Researcher: The target is large ribosomal subunit protein uL24 from Malacoplasma: MQRLKKGDKVRVISGSEKGKEGIILQVFPELNTAQVEGVNVRKRHKKANQENQEGGIVDIAVPLNMSKLALIDNKAKGKTTRIKYGFDKNNKKVRISKISNSEIGSK

The starting binder is a nanobody: QVQLVESGGGLVQPGGSLRLSCAASGFSLRNYFMIWVRQAPGKGPEWIAYIYDELPENRDDSTKGRFTISRDNAKNTLYLQMTSLKPEDTALYYCARLSIYDDGRTYRGPGTQVTVSS

Where do they meet?

Modeller: All structures and binding effects here are computed, not measured. With each chain numbered sequentially, the binder's CDR2 faces target Arg42 and Arg44, while its framework and CDR3 cover target Phe28, Leu31, Ile60 and Pro63.

Researcher: Binder Asp53 forms a salt bridge with target Arg44 and a hydrogen bond to the His45 backbone. Would binding suffer with Asp53Asn?

Modeller: Yes, predicted binding suffers. No reliable pose emerges, though losing the charge beside Arg44 may matter in this design.

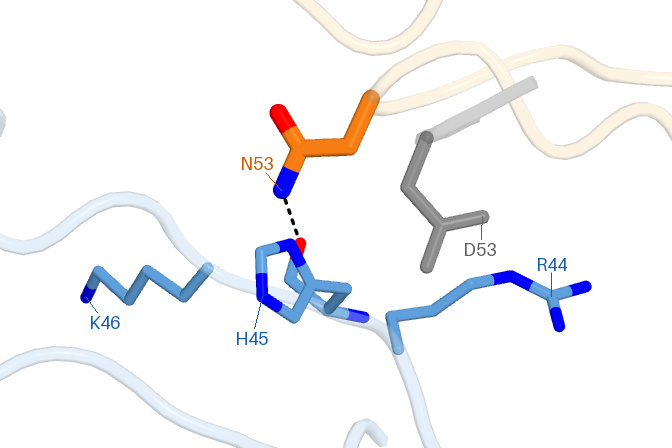
Asp53Asn, with the old side chain gray, the new one orange, and target Arg44, His45 and Lys46 blue. Each close-up shows one of several predicted models, with close polar atoms joined by dashes; a bond that most other predictions lack is treated as absent in the text.

Researcher: Binder Leu55 rests on target Arg44, and Ser99 grazes target Gln26 and Phe28. Would Leu55Tyr with Ser99His be expected to raise or lower binding?

Modeller: Lower it, most likely. The larger side chains may crowd the site, but the pose is uncertain and neither can be singled out.

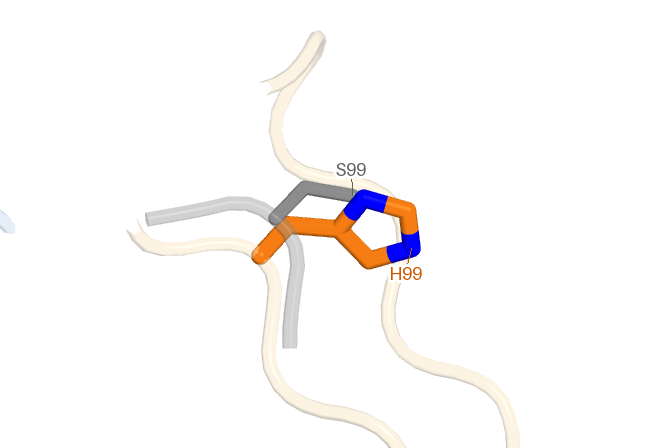
Ser99His, with no target residue close enough to draw.

Researcher: Binder Tyr52 lies against target Arg44 and Ile60. Should Tyr52Ile be avoided?

Modeller: Yes, predicted binding drops, with no dependable pose. A flat ring may cover the arginine better than a branched chain does.

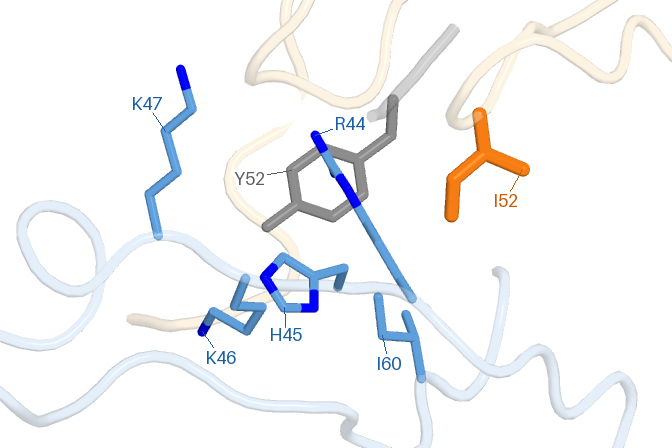
Tyr52Ile near target Arg44, Lys46 and Ile60.

Researcher: Binder Arg30 has no lasting contact, and Ser99 only brushes the target. Is the variant with Arg30Ser and Ser99Gly a poorer binder?

Modeller: No, it is predicted to be better, and both swaps carry forward. Binder Tyr101 gains hydrogen bonds to target Gln35 and the Ala61 backbone, while binder Ile100 loses its backbone bond to target Gln26. Glycine may let CDR3 settle differently, though this pair cannot assign credit.

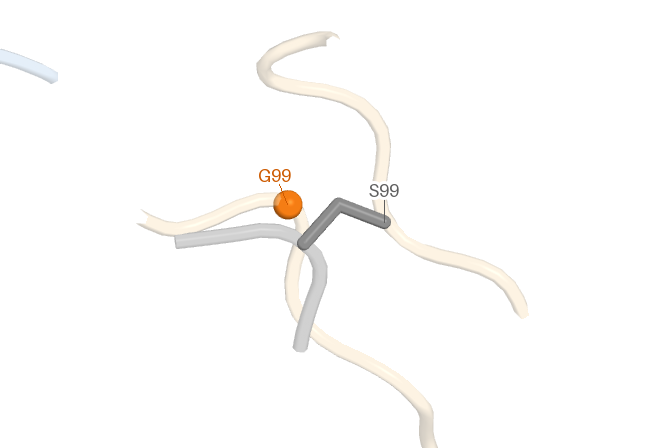
Ser99Gly, with no target residue close enough to draw.

Researcher: Binder Tyr50 hydrogen-bonds to target Arg44 and touches Val62. Is binding worse after Tyr50His than in the best design so far?

Modeller: No, modelled binding improves, so His50 is kept. It only skims those residues, but binder Arg59 no longer sits close to target Arg42, which may ease repulsion between positive charges.

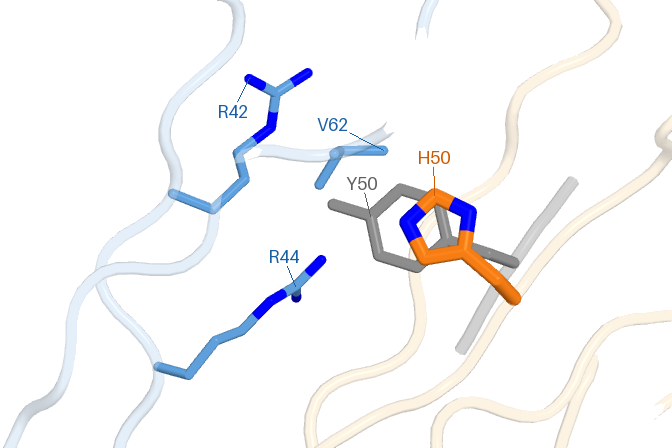
Tyr50His near target Arg42, Arg44 and Val62.

Researcher: Binder Asp102 just reaches target Gln26. If Asp102Trp were made, would binding suffer?

Modeller: Yes, it is predicted to. Trp102 meets target Asn52 and CDR1 gains contacts, but binder Tyr101 loses its packing against target Gln35 and its bond to Ala61, apparently a poor trade.

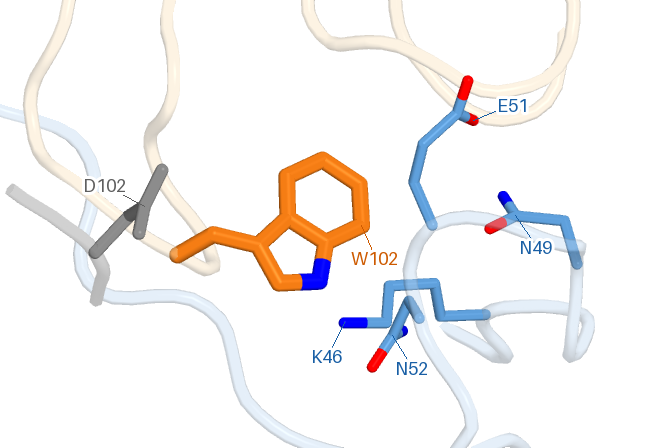
Asp102Trp near target Asn49, Glu51 and Asn52.

Researcher: Binder Gly104 sits lightly against target Gln26, Val27 and Phe28. Would Gly104Tyr raise or lower expected binding?

Modeller: Lower it, most likely. The ring leans on Gln26, but binder Tyr101 loses those same two contacts, suggesting that the bulk shifts CDR3.

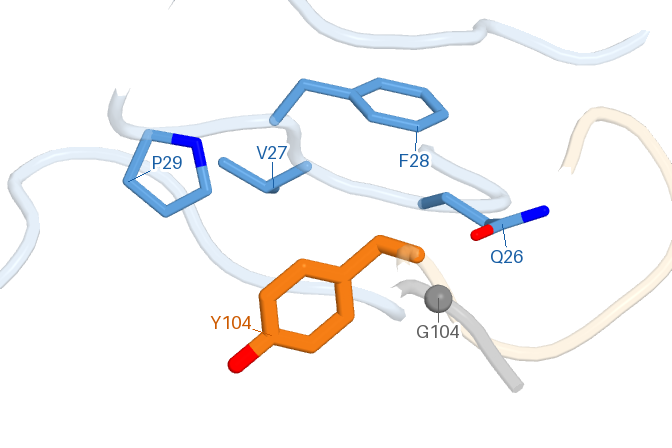
Gly104Tyr near target Gln26, Val27 and Phe28.

Researcher: Binder Ile100 nestles among target Phe28, Ile60 and Pro63. Should Ile100Thr be avoided?

Modeller: Yes, predicted binding drops sharply, and no reliable pose remains. A smaller, polar side chain probably suits this hydrophobic patch poorly.

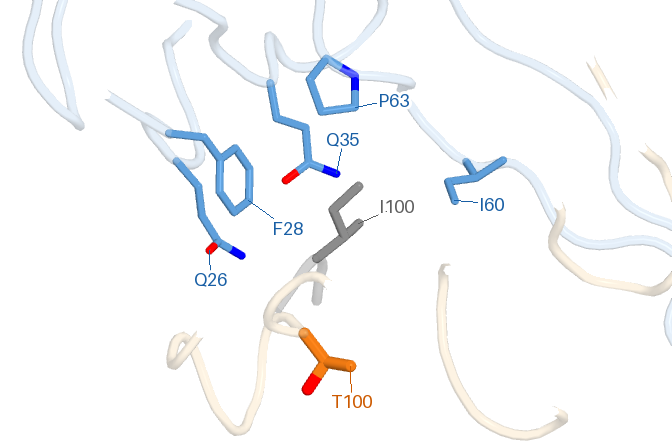
Ile100Thr laid onto the earlier design's pose, near target Phe28, Ile60 and Pro63.

Researcher: Binder Leu98 spans target Phe28 and Leu31. Is the Leu98Val variant a poorer binder than the best design so far?

Modeller: Yes, it is predicted to be poorer. Valine keeps Phe28 but loses Leu31, probably because it is too short to reach both.

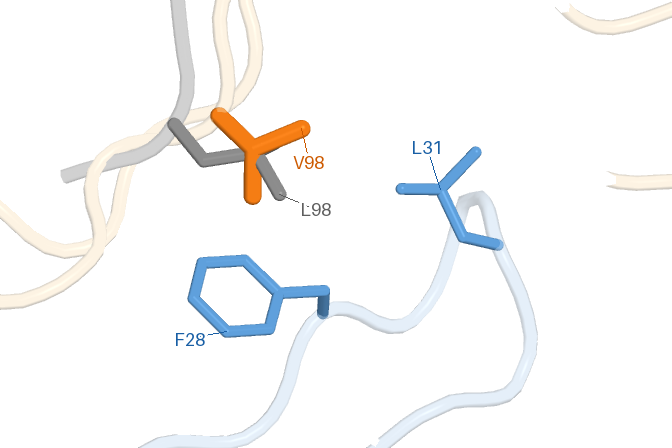
Leu98Val near target Phe28 and Leu31.

Researcher: In the best design so far, binder Asp53 simply rests against target Arg44. Is binding worse after Asp53Ser?

Modeller: No, computed binding is about the same, and Asp53 stays. Serine hydrogen-bonds to the target's His45 backbone, which may be enough when there is no salt bridge to lose.

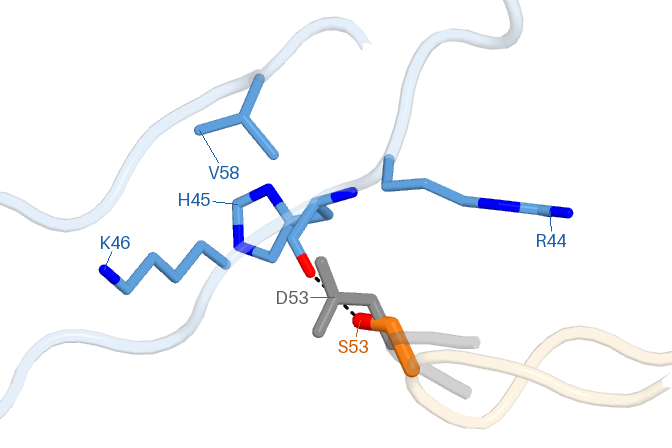
Asp53Ser near target Arg44, His45 and Lys46.

Researcher: Back at binder Ile100, among target Phe28, Ile60 and Pro63, would binding suffer with Ile100Leu?

Modeller: No, it is expected to hold steady, and Ile100 stays. Leucine keeps those contacts and adds target Gln35, suggesting that hydrophobic bulk matters more than exact branching.

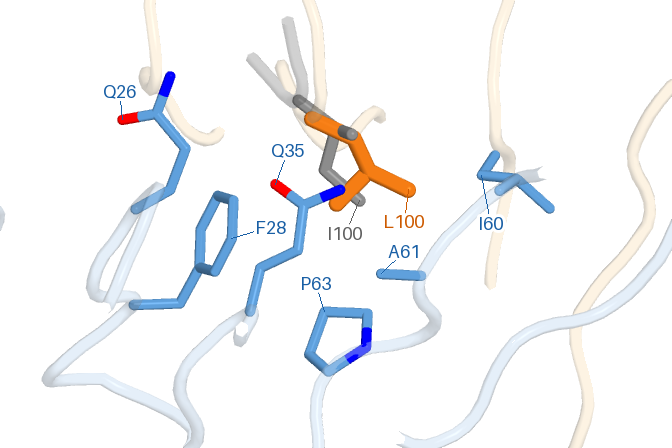
Ile100Leu near target Phe28, Gln35, Ile60 and Pro63.

Researcher: Binder Tyr101 touches target Ile60 and hydrogen-bonds to Gln35 and Ala61. Would Tyr101His raise or lower binding?

Modeller: Neither; predicted binding is about level, so Tyr101 stays. Histidine keeps only Ile60, but a new bond from the binder's Ile100 backbone to target Gln35 may compensate.

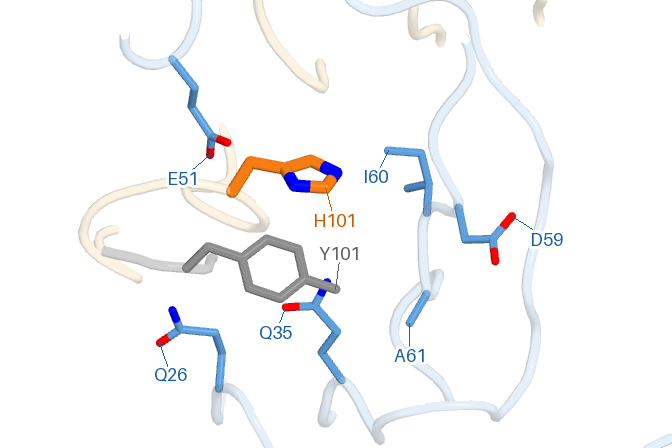
Tyr101His near target Gln35, Ile60 and Ala61.

Researcher: Binder Glu57 forms salt bridges with target Arg42 and Arg44, and binder Arg59 hydrogen-bonds to the target's Pro63 backbone. Should Glu57Gln with Arg59Met be avoided?

Modeller: Yes, modelled binding falls steeply. Gln57 offers only a hydrogen bond to Arg42, and Met59 makes faint contact. Losing the salt bridges and backbone bond together is the likely cost.

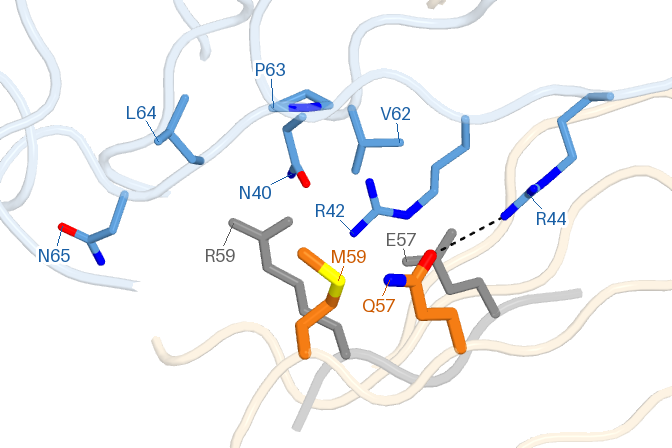
Glu57Gln and Arg59Met near target Arg42, Arg44 and Pro63.

Researcher: Binder Glu54 brushes target Lys47, while Arg59 has that bond to target Pro63. Is the variant with Glu54Asp and Arg59Tyr a poorer binder?

Modeller: Yes, by prediction. Asp54 has no lasting contact, yet Tyr59 keeps the backbone bond, so the contacts don't clearly explain the drop.

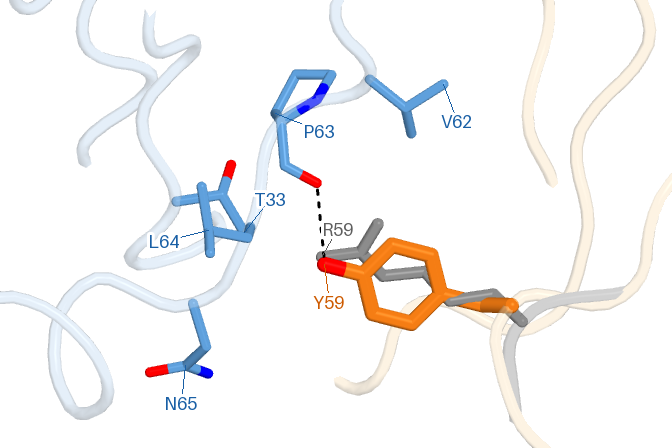
Arg59Tyr near target Val62, Pro63 and Asn65.

Researcher: Again starting from the bond to target Pro63, is binding worse after Arg59Met alone?

Modeller: Yes, computed binding is worse. Methionine's side chain cannot donate that hydrogen bond, and binder Phe33 loses target Val62. The drop is smaller than with Glu57Gln included, suggesting that Glu57 contributes too.

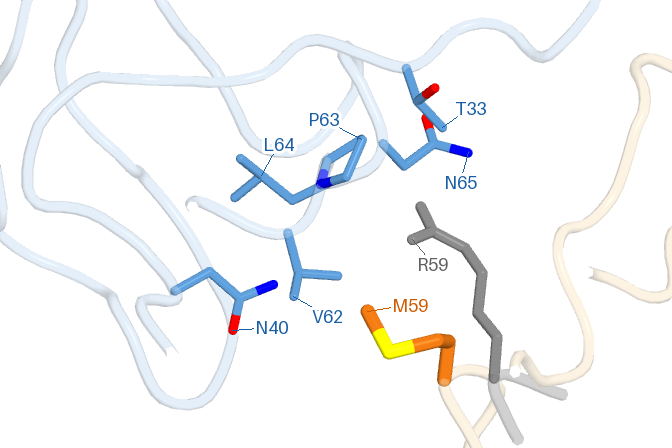
Arg59Met near target Asn40, Val62 and Pro63.

Researcher: The backbone of binder Gly99 now hydrogen-bonds to target Gln26. Would binding suffer if Gly99Ser restored the serine?

Modeller: Yes, predicted binding suffers. That bond survives, but binder Ile100 loses target Phe28, and binder Tyr101 loosens from target Gln35 and Ala61. This isolates a benefit from glycine, probably through loop shape.

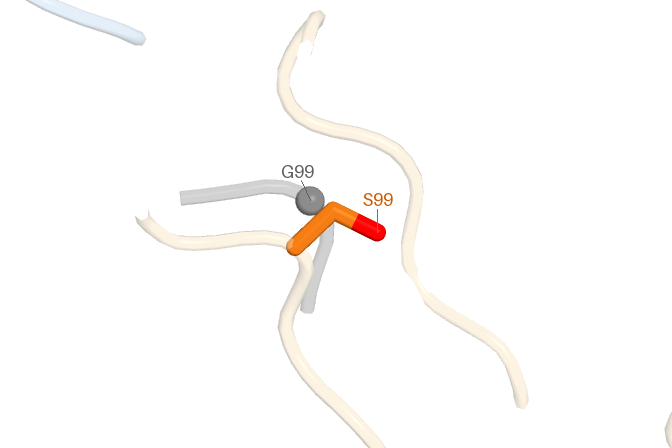
Gly99Ser, with no target residue close enough to draw.

Researcher: Binder His50 skims target Arg44 and Val62. Relative to the best design so far, would His50Trp be expected to raise or lower binding?

Modeller: Raise it, most likely, and Trp50 is kept. It presses against target Arg42, Arg44 and Val62. Binder Asp53 regains its salt bridge, and binder Tyr101 reaches target Leu25. The broad ring probably suits the arginines' flat faces, though size alone cannot explain why histidine outranks tyrosine.

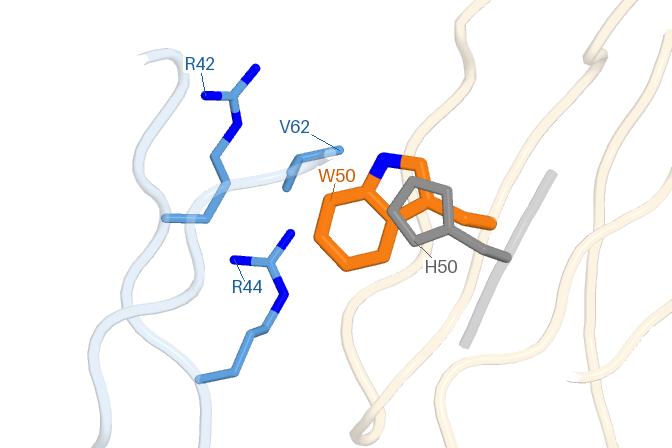
His50Trp near target Arg42, Arg44 and Val62.

Researcher: Binder Asp53 again holds target Arg44 and His45, while binder Gly104 grazes target Gln26 through Phe28. Should Asp53Thr with Gly104Tyr be avoided?

Modeller: Yes, predicted binding drops sharply. Thr53 touches target Lys46 instead, Tyr104 leans on Gln26, and binder Tyr101 loses contacts. The lost salt bridge may compound the harm seen with Gly104Tyr, but no variant isolates Asp53Thr.

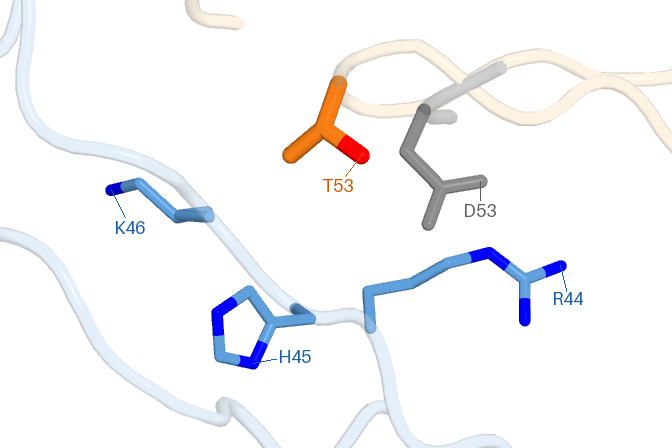
Asp53Thr near target Arg44, His45 and Lys46.

Researcher: Which design ranks highest overall?

Modeller: The one carrying Arg30Ser, Tyr50Trp and Ser99Gly, predicted to bind far better than the start: QVQLVESGGGLVQPGGSLRLSCAASGFSLSNYFMIWVRQAPGKGPEWIAWIYDELPENRDDSTKGRFTISRDNAKNTLYLQMTSLKPEDTALYYCARLGIYDDGRTYRGPGTQVTVSS

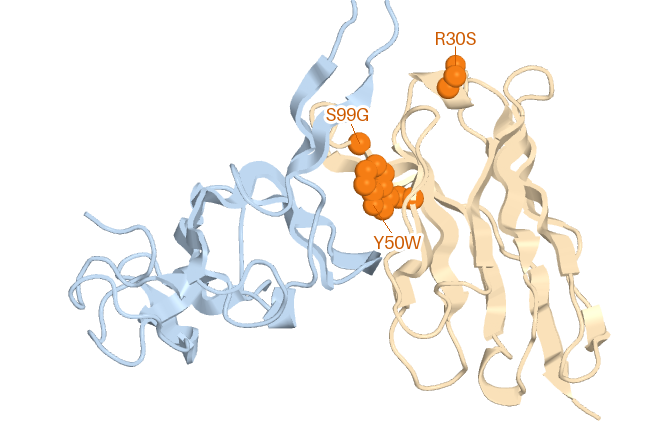
The final complex, with the target pale blue, the binder pale orange, and side chains that differ from the start as orange spheres.

Researcher: What does this target want from a binder?

Modeller: Around target Arg42 and Arg44, the predictions favor aromatic rings and negative charge: binder Trp50, Tyr52, Glu57 and Asp53, although serine can replace Asp53 in the His50 design. They also favor binder Arg59, which donates a hydrogen bond to the target's backbone.

Across target Phe28, Leu31 and Pro63, they favor hydrophobic cover from binder Leu98 and isoleucine or leucine at 100, alongside framework Val37, Pro45 and Trp47, which no variant tests. CDR3 does best with glycine at 99 and accepts tyrosine or histidine at 101.

The predictions argue against asparagine at binder position 53, shortening Leu98, making 100 small and polar, or placing large rings at 102 or 104, where new contacts come at the expense of existing ones.